Tuning an antibody against a DjlA-type domain

The starting design is an antibody Fv of 229 residues, set against a largely helical patch on a co-chaperone DjlA N-terminal domain-containing protein from Hyphomicrobiales. Structures and binding changes alike are predicted by a model, not measured in the lab.

Target: MDEAKANAREHFFAAIRTLAASSDSIQTRLINATESILQVTINEFEGDRELKIRFARILDLLAVDQDDLERTAVETAAHMTDFEAVKVADLICDFFIDLH

Starting design: VH: QVQLVESGGGVVQPGRSLRLSCAASGFTFSDYAMHWIRQSPGKGLEWVAIIFIVGSRQYYADSVKGRFTISRDNSKNTLYLQMNSLRAEDTAVYYCAKERVSRDITGFALDVWGQGTTVTVSS VL: DIQMTQSPSTLSTSVGDRVTITCRASQSIRSDLAWYQQKPGKAPKLLIYKASTLQSGVPSRFSGSGSGTEFTLTISSLQPDDFATYYCQQTWVVGTFGQGTKLEIK

Predicted structure:
């Protein structure tokens, strides 16, 4: 049992639900899912180098900046093609699976 | 022309430190994640460290964690590797390398490498 | 850590031959694999990324295939310039490399 990742599992599950349960564009769904993802911090993956790096990659793909986290991700996702947004959504799903 | 040039290698005794530099030109340095890779006859190519576009995100191979520090100075278009507590096993040619595209979501790869700088750690 | 295993370690072959080099990952990396060519005294050169996409300027005799855990680099008709060492790299997390395959003239 890994209590250290409970917050990450909760918020990534919320992100997955947002990605799956909407008729909006994939870009809009990704923008909305990012709100949940930003509730997760890197220190929640203490002792798991692969998860730390994969989480950091997701943040970089969303262009998350420490000073304007949500606004930067909105601008980035809004400019993605459908293909690009689907690939980021796929990475989010893969990450969620590996949190268990 | 996209170019990376490493410097700062040399011969040092175990336990000592070296700082490597990687001068970047021909691309917007601040938009790319950057890597250090080393190569030795006994181990081939070994990834050493990454620094992401947000410079506070840095990750290391287990073999160097706690001893090496990757950093970047975007105002100077320069990547650094501070190597402390050097061991004989750190003897290698050190390359810096850039990811192919900014925020590559199709799987990163390293499209431009420097020519390398040699670090030799021996008594 | 994801382990990458290349085979063979060395391959003796002749100009004009079809060459196949295999790379296996210890866990699925989807299609996040790159292939590099390295000649003595030189830095590695990117050949293929995302398992099968040729980097700009790479001759069409090079191709890559595979997904998941098993990947193949193929040279359809070997040229003299192709004698080199070849490395795979997983690009799923960070850059673990295979041990290399040295391609030698027979």
């Amino acid at each position: 049992m890994d209590e250290a990742k409970a917050n990450a599992r909760e918020h990534f599950f919320a992100a997955i639900r947002t990605l799956a349960a909407s008729s909006d564009s994939i870009q809009t769904r990704l923008i909305n899912a990012t709100e949940s993802i930003l509730q997760v911090t890197i220190n929640e993956f203490e002792g798991d180098r692969e998860l730390k790096i994969r989480f950091a990659r997701i943040l970089d793909l969303l262009a998350v900046d420490q000073d304007d986290l949500e606004r930067t991700a909105v601008e980035t996702a809004a400019h993605m093609t459908d293909f690009e947004a689907v690939k980021v959504a796929d990475l989010i799903c893969d990450f969620f699976i590996d949190l268990h | 022309q996209v170019q990376l040039v490493e410097s700062g290698g040399g011969v040092v005794q175990p336990g000592r430190s070296l700082r490597l530099s990687c001068a970047a030109s021909g691309f917007t340095f601040s938009d790319y994640a950057m890597h250090w890779i080393r190569q030795s006859p006994g181990k081939g190519l070994e990834w050493v460290a990454i620094i992401f576009i947000v410079g506070s995100r840095q990750y290391y191979a287990d073999s160097v964690k706690g001893r090496f520090t990757i950093s970047r100075d975007n105002s100077k278009n320069t990547l650094y590797l501070q190597m402390n507590s050097l061991r004989a096993e750190d003897t290698a040619v050190y390359y810096c390398a850039k990811e192919r595209v900014s925020r590559d979501i199709t799987g990163f790869a390293l499209d431009v490498w420097g020519q390398g700088t040699t670090v030799t750690v021996s008594s | 850590d994801i382990q990458m295993t290349q085979s063979p370690s060395t391959l003796s072959t002749s100009v004009g031959d079809r060459v196949t080099i295999t790379c296996r990952a210890s866990q699925s990396i989807r299609s996040d694999l790159a292939w590099y060519q390295q000649k003595p005294g030189k830095a590695p050169k990117l050949l293929i990324y995302k398992a099968s996409t040729l980097q700009s300027g790479v001759p069409s005799r090079f191709s890559g295939s595979g997904s998941g855990t098993e990947f193949t680099l193929t040279i359809s008709s070997l040229q003299p310039d192709d004698f080199a060492t070849y490395y795979c790299q997983q690009t799923w997390v960070v850059g673990t490399f295979g041990q290399g395959t040295k391609l030698e003239i027979k």

Numbering runs sequentially along each chain. Antibody residues are tagged HC (heavy chain) or LC (light chain), and untagged residues belong to the target.

In CDR-H2, HC Phe52 and HC Tyr59 cover a helical stretch from Lys52 to Asp60. CDR-H3 pairs HC Glu99 with Arg57 and reaches Leu61, while CDR-L3 rests on Glu50, Ile53 and Arg54. Further salt bridges join LC Asp1 to Arg49 and LC Arg30 to Asp94. Each round mutates the parent sequence, meaning the best design so far.

Round 1. HC V54N with HC R103S ranks far lower than the parent sequence. HC Val54, in CDR-H2, only grazes Asp60 and Val64, but HC Arg103, in CDR-H3, hydrogen-bonds to the Asp60 backbone and lies against Leu61. Serine is probably too short to do the same, though the model finds no reliable pose in which to check.

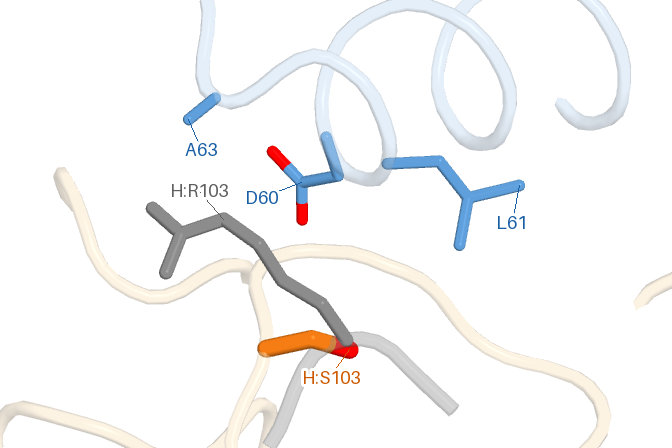
HC R103S overlaid on the parent's pose near Asp60, Leu61 and Ala63, with the old side chain gray, the new one orange and target residues blue. Each close-up shows one of several predicted models, with close polar atoms joined by dashes; the text follows the consensus of the predictions, so the two can differ.

Round 2. HC R103M with LC V93W is predicted to weaken binding greatly. Methionine keeps much of arginine's length but loses its charged tip. In CDR-L3, tryptophan may be too bulky for the spot where LC Val93 meets Glu50, Ile53 and Arg54. The pose is too uncertain to assign blame.

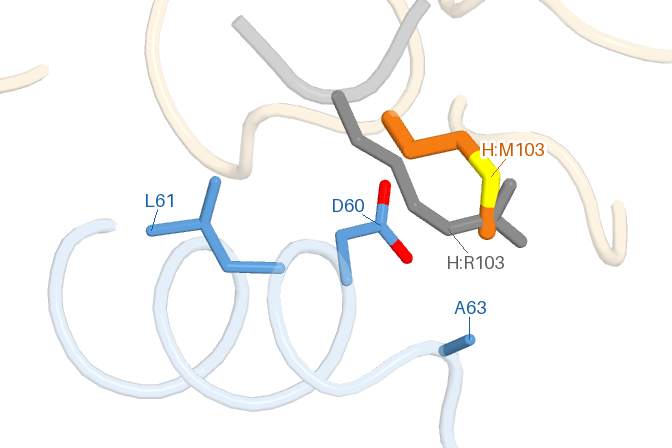
HC R103M overlaid on the parent's pose, beside Asp60, Leu61 and Ala63.

Round 3. HC I53F and HC V54N together score far below the parent sequence. HC Ile53 holds Asp60 through its backbone, a bond phenylalanine could make in principle, yet no dependable pose emerges. HC V54N has now featured in two steep drops, which makes it suspect without isolating it.

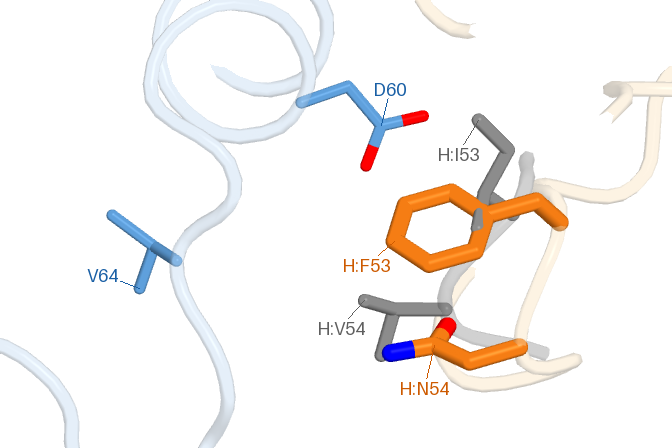
HC I53F and HC V54N overlaid on the parent's pose, near Asp60 and Val64.

Round 4. With HC F52K and LC R30N, the design is much less likely to bind, by the model. The HC Phe52 ring lies across Ala56, Arg57 and Asp60, and lysine would replace that flat surface with a positive charge near Arg57. In CDR-L1, asparagine cannot keep the salt bridge from LC Arg30 to Asp94. Either loss could matter, and the variant has no convincing placement.

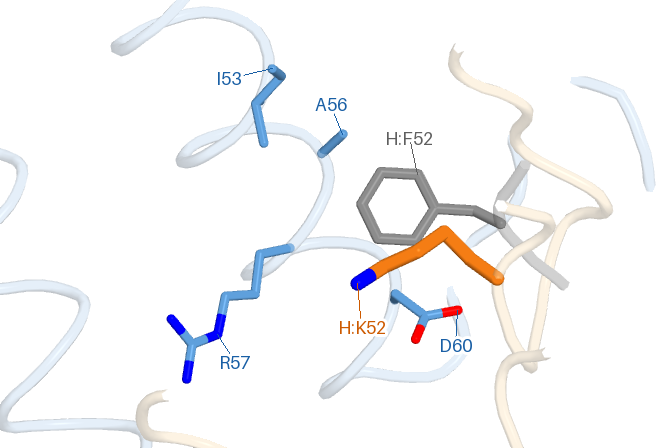
HC F52K with Ile53, Ala56, Arg57 and Asp60.

Round 5. HC R103F with LC V93S ranks higher, and both mutations carry forward. HC Phe103 gives up arginine's hydrogen bond and rests on Leu61 and Glu84. LC Ser93 adds a hydrogen bond to Glu50, which valine's side chain cannot offer, and its backbone bonds to Arg57. Nearby, LC Asp32 pairs with Arg54 and LC Trp92 gains contacts, while LC Arg30 lets go of Asp94. A better-seated light chain may explain the gain, but the two mutations cannot be separated.

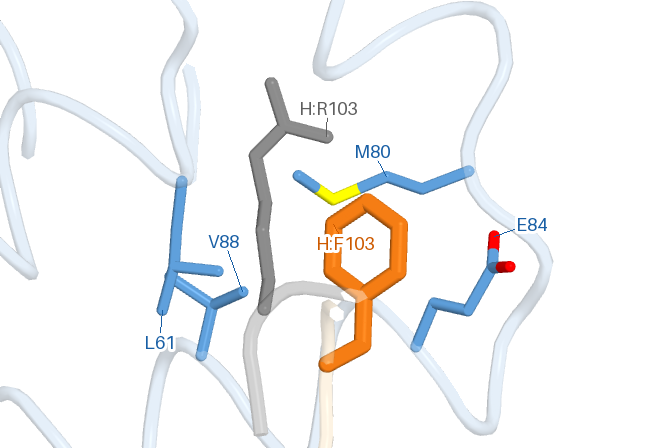
HC R103F, with the old binder overlaid on the new pose, near Leu61, Met80, Glu84 and Val88.

Round 6. Predicted affinity is much lower with HC I50G and HC F103L. HC Leu103 still meets Leu61 and Glu84, and HC Ile50, in CDR-H2, only brushes Arg57 before the change. The losses lie elsewhere: HC Arg57 drops its salt bridge to Asp60, and backbone bonds to Arg49 and Arg57 disappear. Glycine may remove support that keeps the neighboring loops in place.

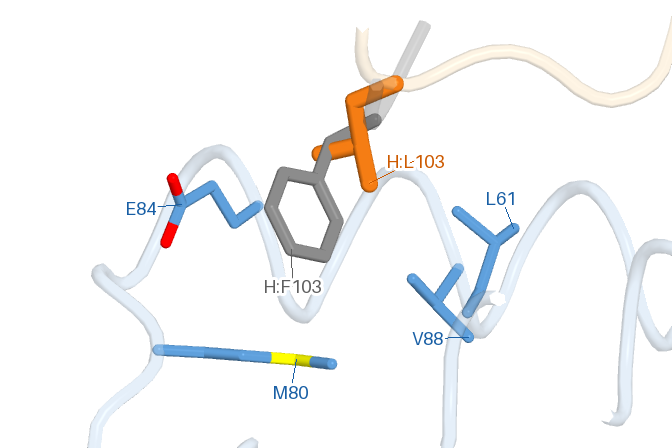
HC F103L with Leu61, Met80, Glu84 and Val88.

Round 7. HC I53T with LC W92L scores above the parent sequence and takes its place. HC Thr53 keeps the backbone bond to Asp60 and adds one from its hydroxyl, a natural partner for a carboxylate. LC Leu92 retains Arg54 but sheds tryptophan's contacts with Glu50 and Asp98. Salt bridges also reshuffle: HC Asp62 gains Arg49 and LC Arg30 regains Asp94, while those from HC Arg57 to Asp60 and LC Asp32 to Arg54 break. The benefit could come from either mutation.

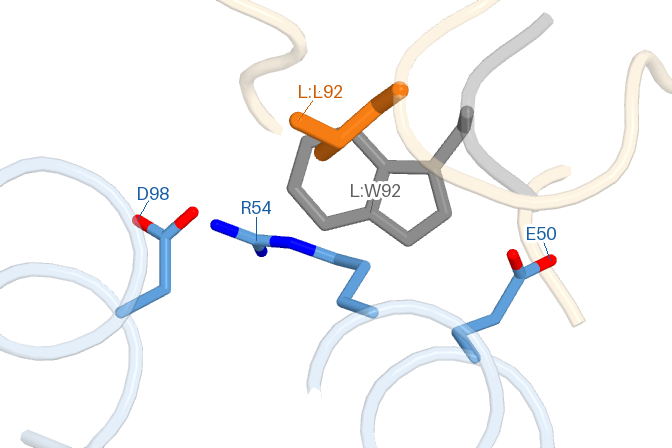
LC W92L with Glu50, Arg54 and Asp98.

Round 8. HC Y59H with HC G107D ranks lower. Histidine touches the same Lys52, Ile53 and Ala56 as tyrosine, though its smaller, more polar ring may cover them less well. HC Asp107, in CDR-H3, finds no lasting partner, just like the glycine before it. HC Arg57 also slips off Ala56, and the HC Tyr60 backbone loses Arg49, suggesting that this edge loosens.

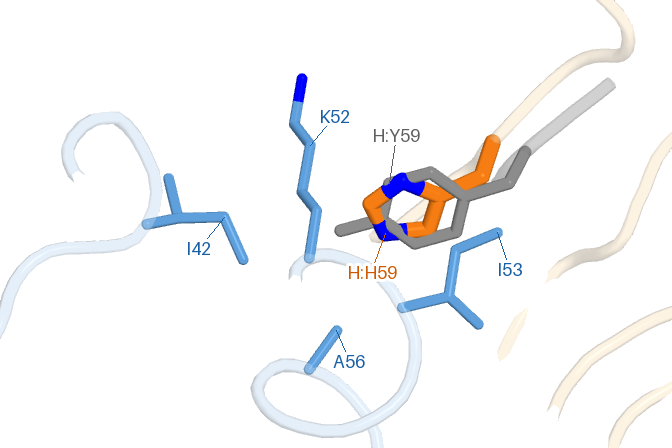
HC Y59H with Ile42, Lys52, Ile53 and Ala56.

Round 9. HC T53Y and HC D104Q are predicted to weaken binding sharply. HC Tyr53 keeps the backbone bond to Asp60 and reaches Leu61, but threonine's side-chain bond is gone. HC Gln104 trades a faint touch on Lys87 for a backbone bond to Arg57. Elsewhere, HC Arg57 moves from Val64 toward Gln66, and LC Ile2 loses its bond to Glu50. As in round 3, an aromatic ring at HC 53 accompanies a large drop, perhaps because it displaces the loop.

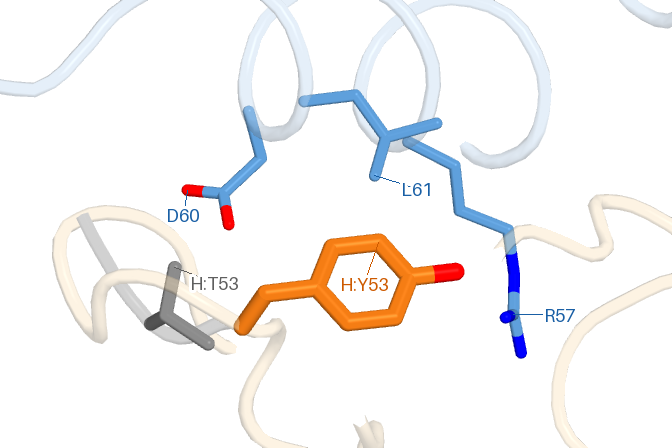
HC T53Y with Arg57, Asp60 and Leu61.

Round 10. HC T53I with HC F103K ranks about level with the parent sequence, which is retained. Isoleucine loses the hydroxyl bond to Asp60 but keeps the backbone one. Lysine only skims Glu84, where phenylalanine covers Leu61, Met80 and Glu84, and HC Ile105 picks up Lys87. Neither the hydroxyl nor the ring seems indispensable here, although compensation is possible.

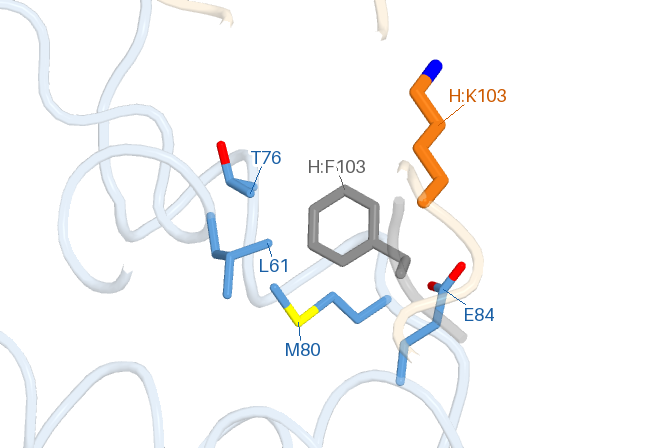
HC F103K with Leu61, Thr76, Met80 and Glu84.

Round 11. The model finds HC I50D with LC R30N far less likely to bind. LC Arg30, despite sitting near the like-charged Arg54, bridges to both Asp94 and Asp98, which neutral asparagine cannot do. Aspartate at HC 50 might seem a match for nearby Arg57, but it could put a charge where the antibody needs hydrophobic packing. With no trustworthy pose, both explanations remain guesses.

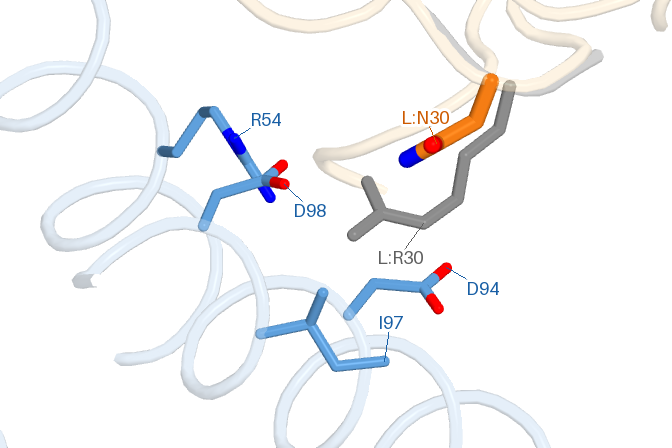
LC R30N overlaid on the parent's pose, near Arg54, Asp94, Ile97 and Asp98.

Round 12. HC I50Q with HC G55N scores well below the parent sequence, a large drop. HC Gln50 makes only glancing contact with Ile53 and Arg57, as does HC Asn55 with Leu59, Asp60 and Val64. Meanwhile HC Arg57 loses both Leu59 and its bond to the Val64 backbone. All three replacements of HC Ile50 accompany big losses, which hints at a structural role, though none is tested alone.

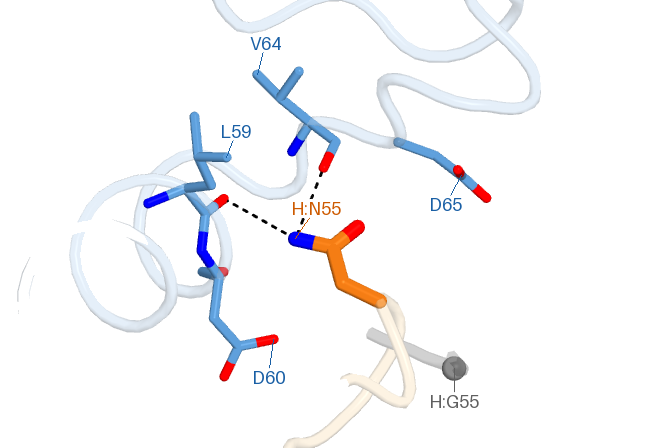
HC G55N with Leu59, Asp60, Val64 and Asp65.

Round 13. Predicted affinity is lower for HC T53I with LC S93T. HC Ile53 holds Asp60 by the backbone only. LC Thr93 bonds to the backbone of Glu50 instead of its side chain and loses serine's contacts with Ile53 and Arg57, while LC Gln90 releases Glu50. Since HC T53I is tolerated in round 10, threonine's extra methyl is the likelier problem, though the accompanying mutation differs.

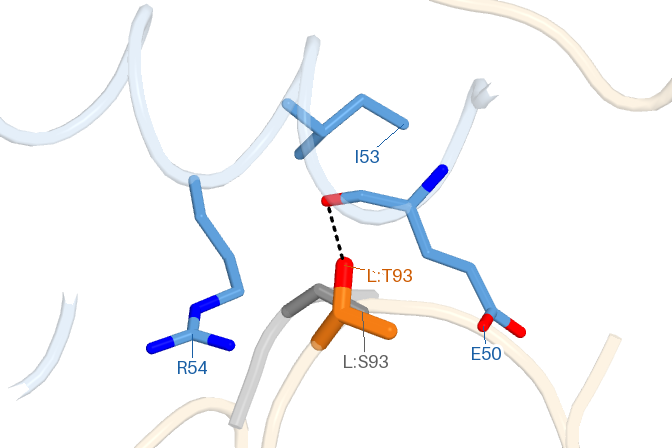
LC S93T with Glu50, Ile53 and Arg54.

Round 14. HC E99D with HC I105T is predicted to strengthen binding, giving a new parent sequence. HC Asp99 keeps the Arg57 salt bridge with a shorter side chain, and HC 105 stays peripheral, its faint contact moving from Phe83 to Lys87. HC Val101 and the HC Gly107 backbone now engage Arg57, and HC Phe108 reaches Ile53. This suggests that CDR-H3 closes more snugly, outweighing lost bonds from HC Tyr60 to Arg49 and from LC Ser93 to the Glu50 side chain. Which mutation drives the shift is unresolved.

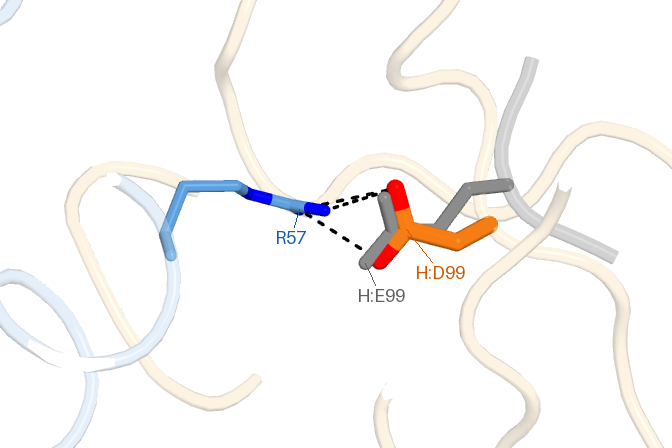
HC E99D with Arg57.

Round 15. HC Y59K with HC F108V ranks far lower. Two rings go at once: HC Tyr59 from Lys52, Ile53 and Ala56, and HC Phe108 from Ile53 and Arg57. Lysine would bring like charge toward Lys52, and valine offers much less surface. The model cannot place this variant with confidence, but lost cover over Ile53 is a plausible cause.

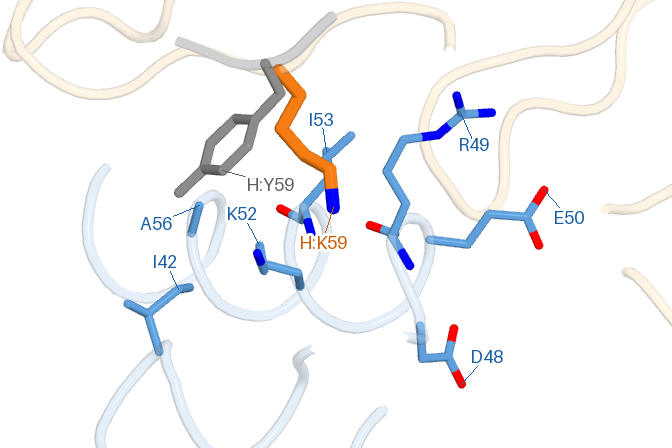
HC Y59K overlaid on the parent's pose, near Arg49, Lys52, Ile53 and Ala56.

The best design is the one from round 14. It ranks far higher than the start and has a confidently predicted interface, carrying HC I53T, E99D, R103F and I105T together with LC W92L and V93S.

Final design: VH: QVQLVESGGGVVQPGRSLRLSCAASGFTFSDYAMHWIRQSPGKGLEWVAIIFTVGSRQYYADSVKGRFTISRDNSKNTLYLQMNSLRAEDTAVYYCAKDRVSFDTTGFALDVWGQGTTVTVSS VL: DIQMTQSPSTLSTSVGDRVTITCRASQSIRSDLAWYQQKPGKAPKLLIYKASTLQSGVPSRFSGSGSGTEFTLTISSLQPDDFATYYCQQTLSVGTFGQGTKLEIK

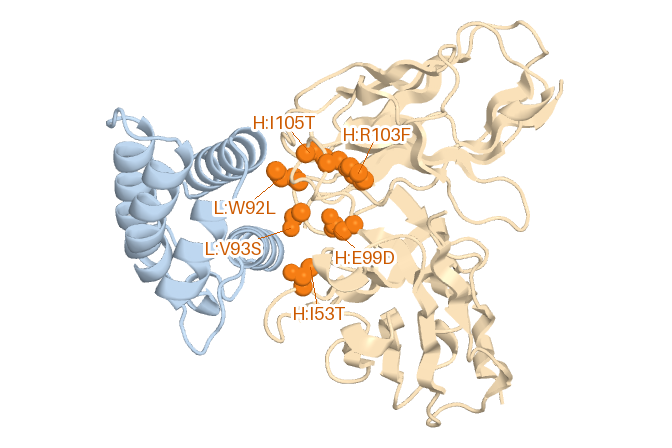
The final complex, with the target pale blue, the antibody pale orange and the side chains that differ from the start as orange spheres.

So what does this target want? The predictions favor aromatic cover over Ile53, Ala56 and Arg57, supplied by HC Phe52, HC Tyr59 and HC Phe108. They also favor enclosing Arg57 with a carboxylate at HC 99 and backbone bonds from CDR-H3. Asp60 takes backbone bonds from HC 53 and HC 54, with threonine, or in one pairing isoleucine, fitting at HC 53. Small LC Ser93 suits Glu50, and leucine at LC 92 is enough for Arg54. At the edges, charges are matched: HC Asp62 and LC Asp1 face Arg49, and LC Arg30 faces the Asp94 and Asp98 patch. HC 103 looks less central, since Phe103 is not among the final design's main contacts.

Every mutation was tried in a pair, so the cautions are inferences. The predictions disfavor bulky rings at HC 53 or LC 93, lysine in place of the central aromatics, and asparagine at HC 54 or LC 30. They also argue for keeping HC Ile50, however little of the target it touches.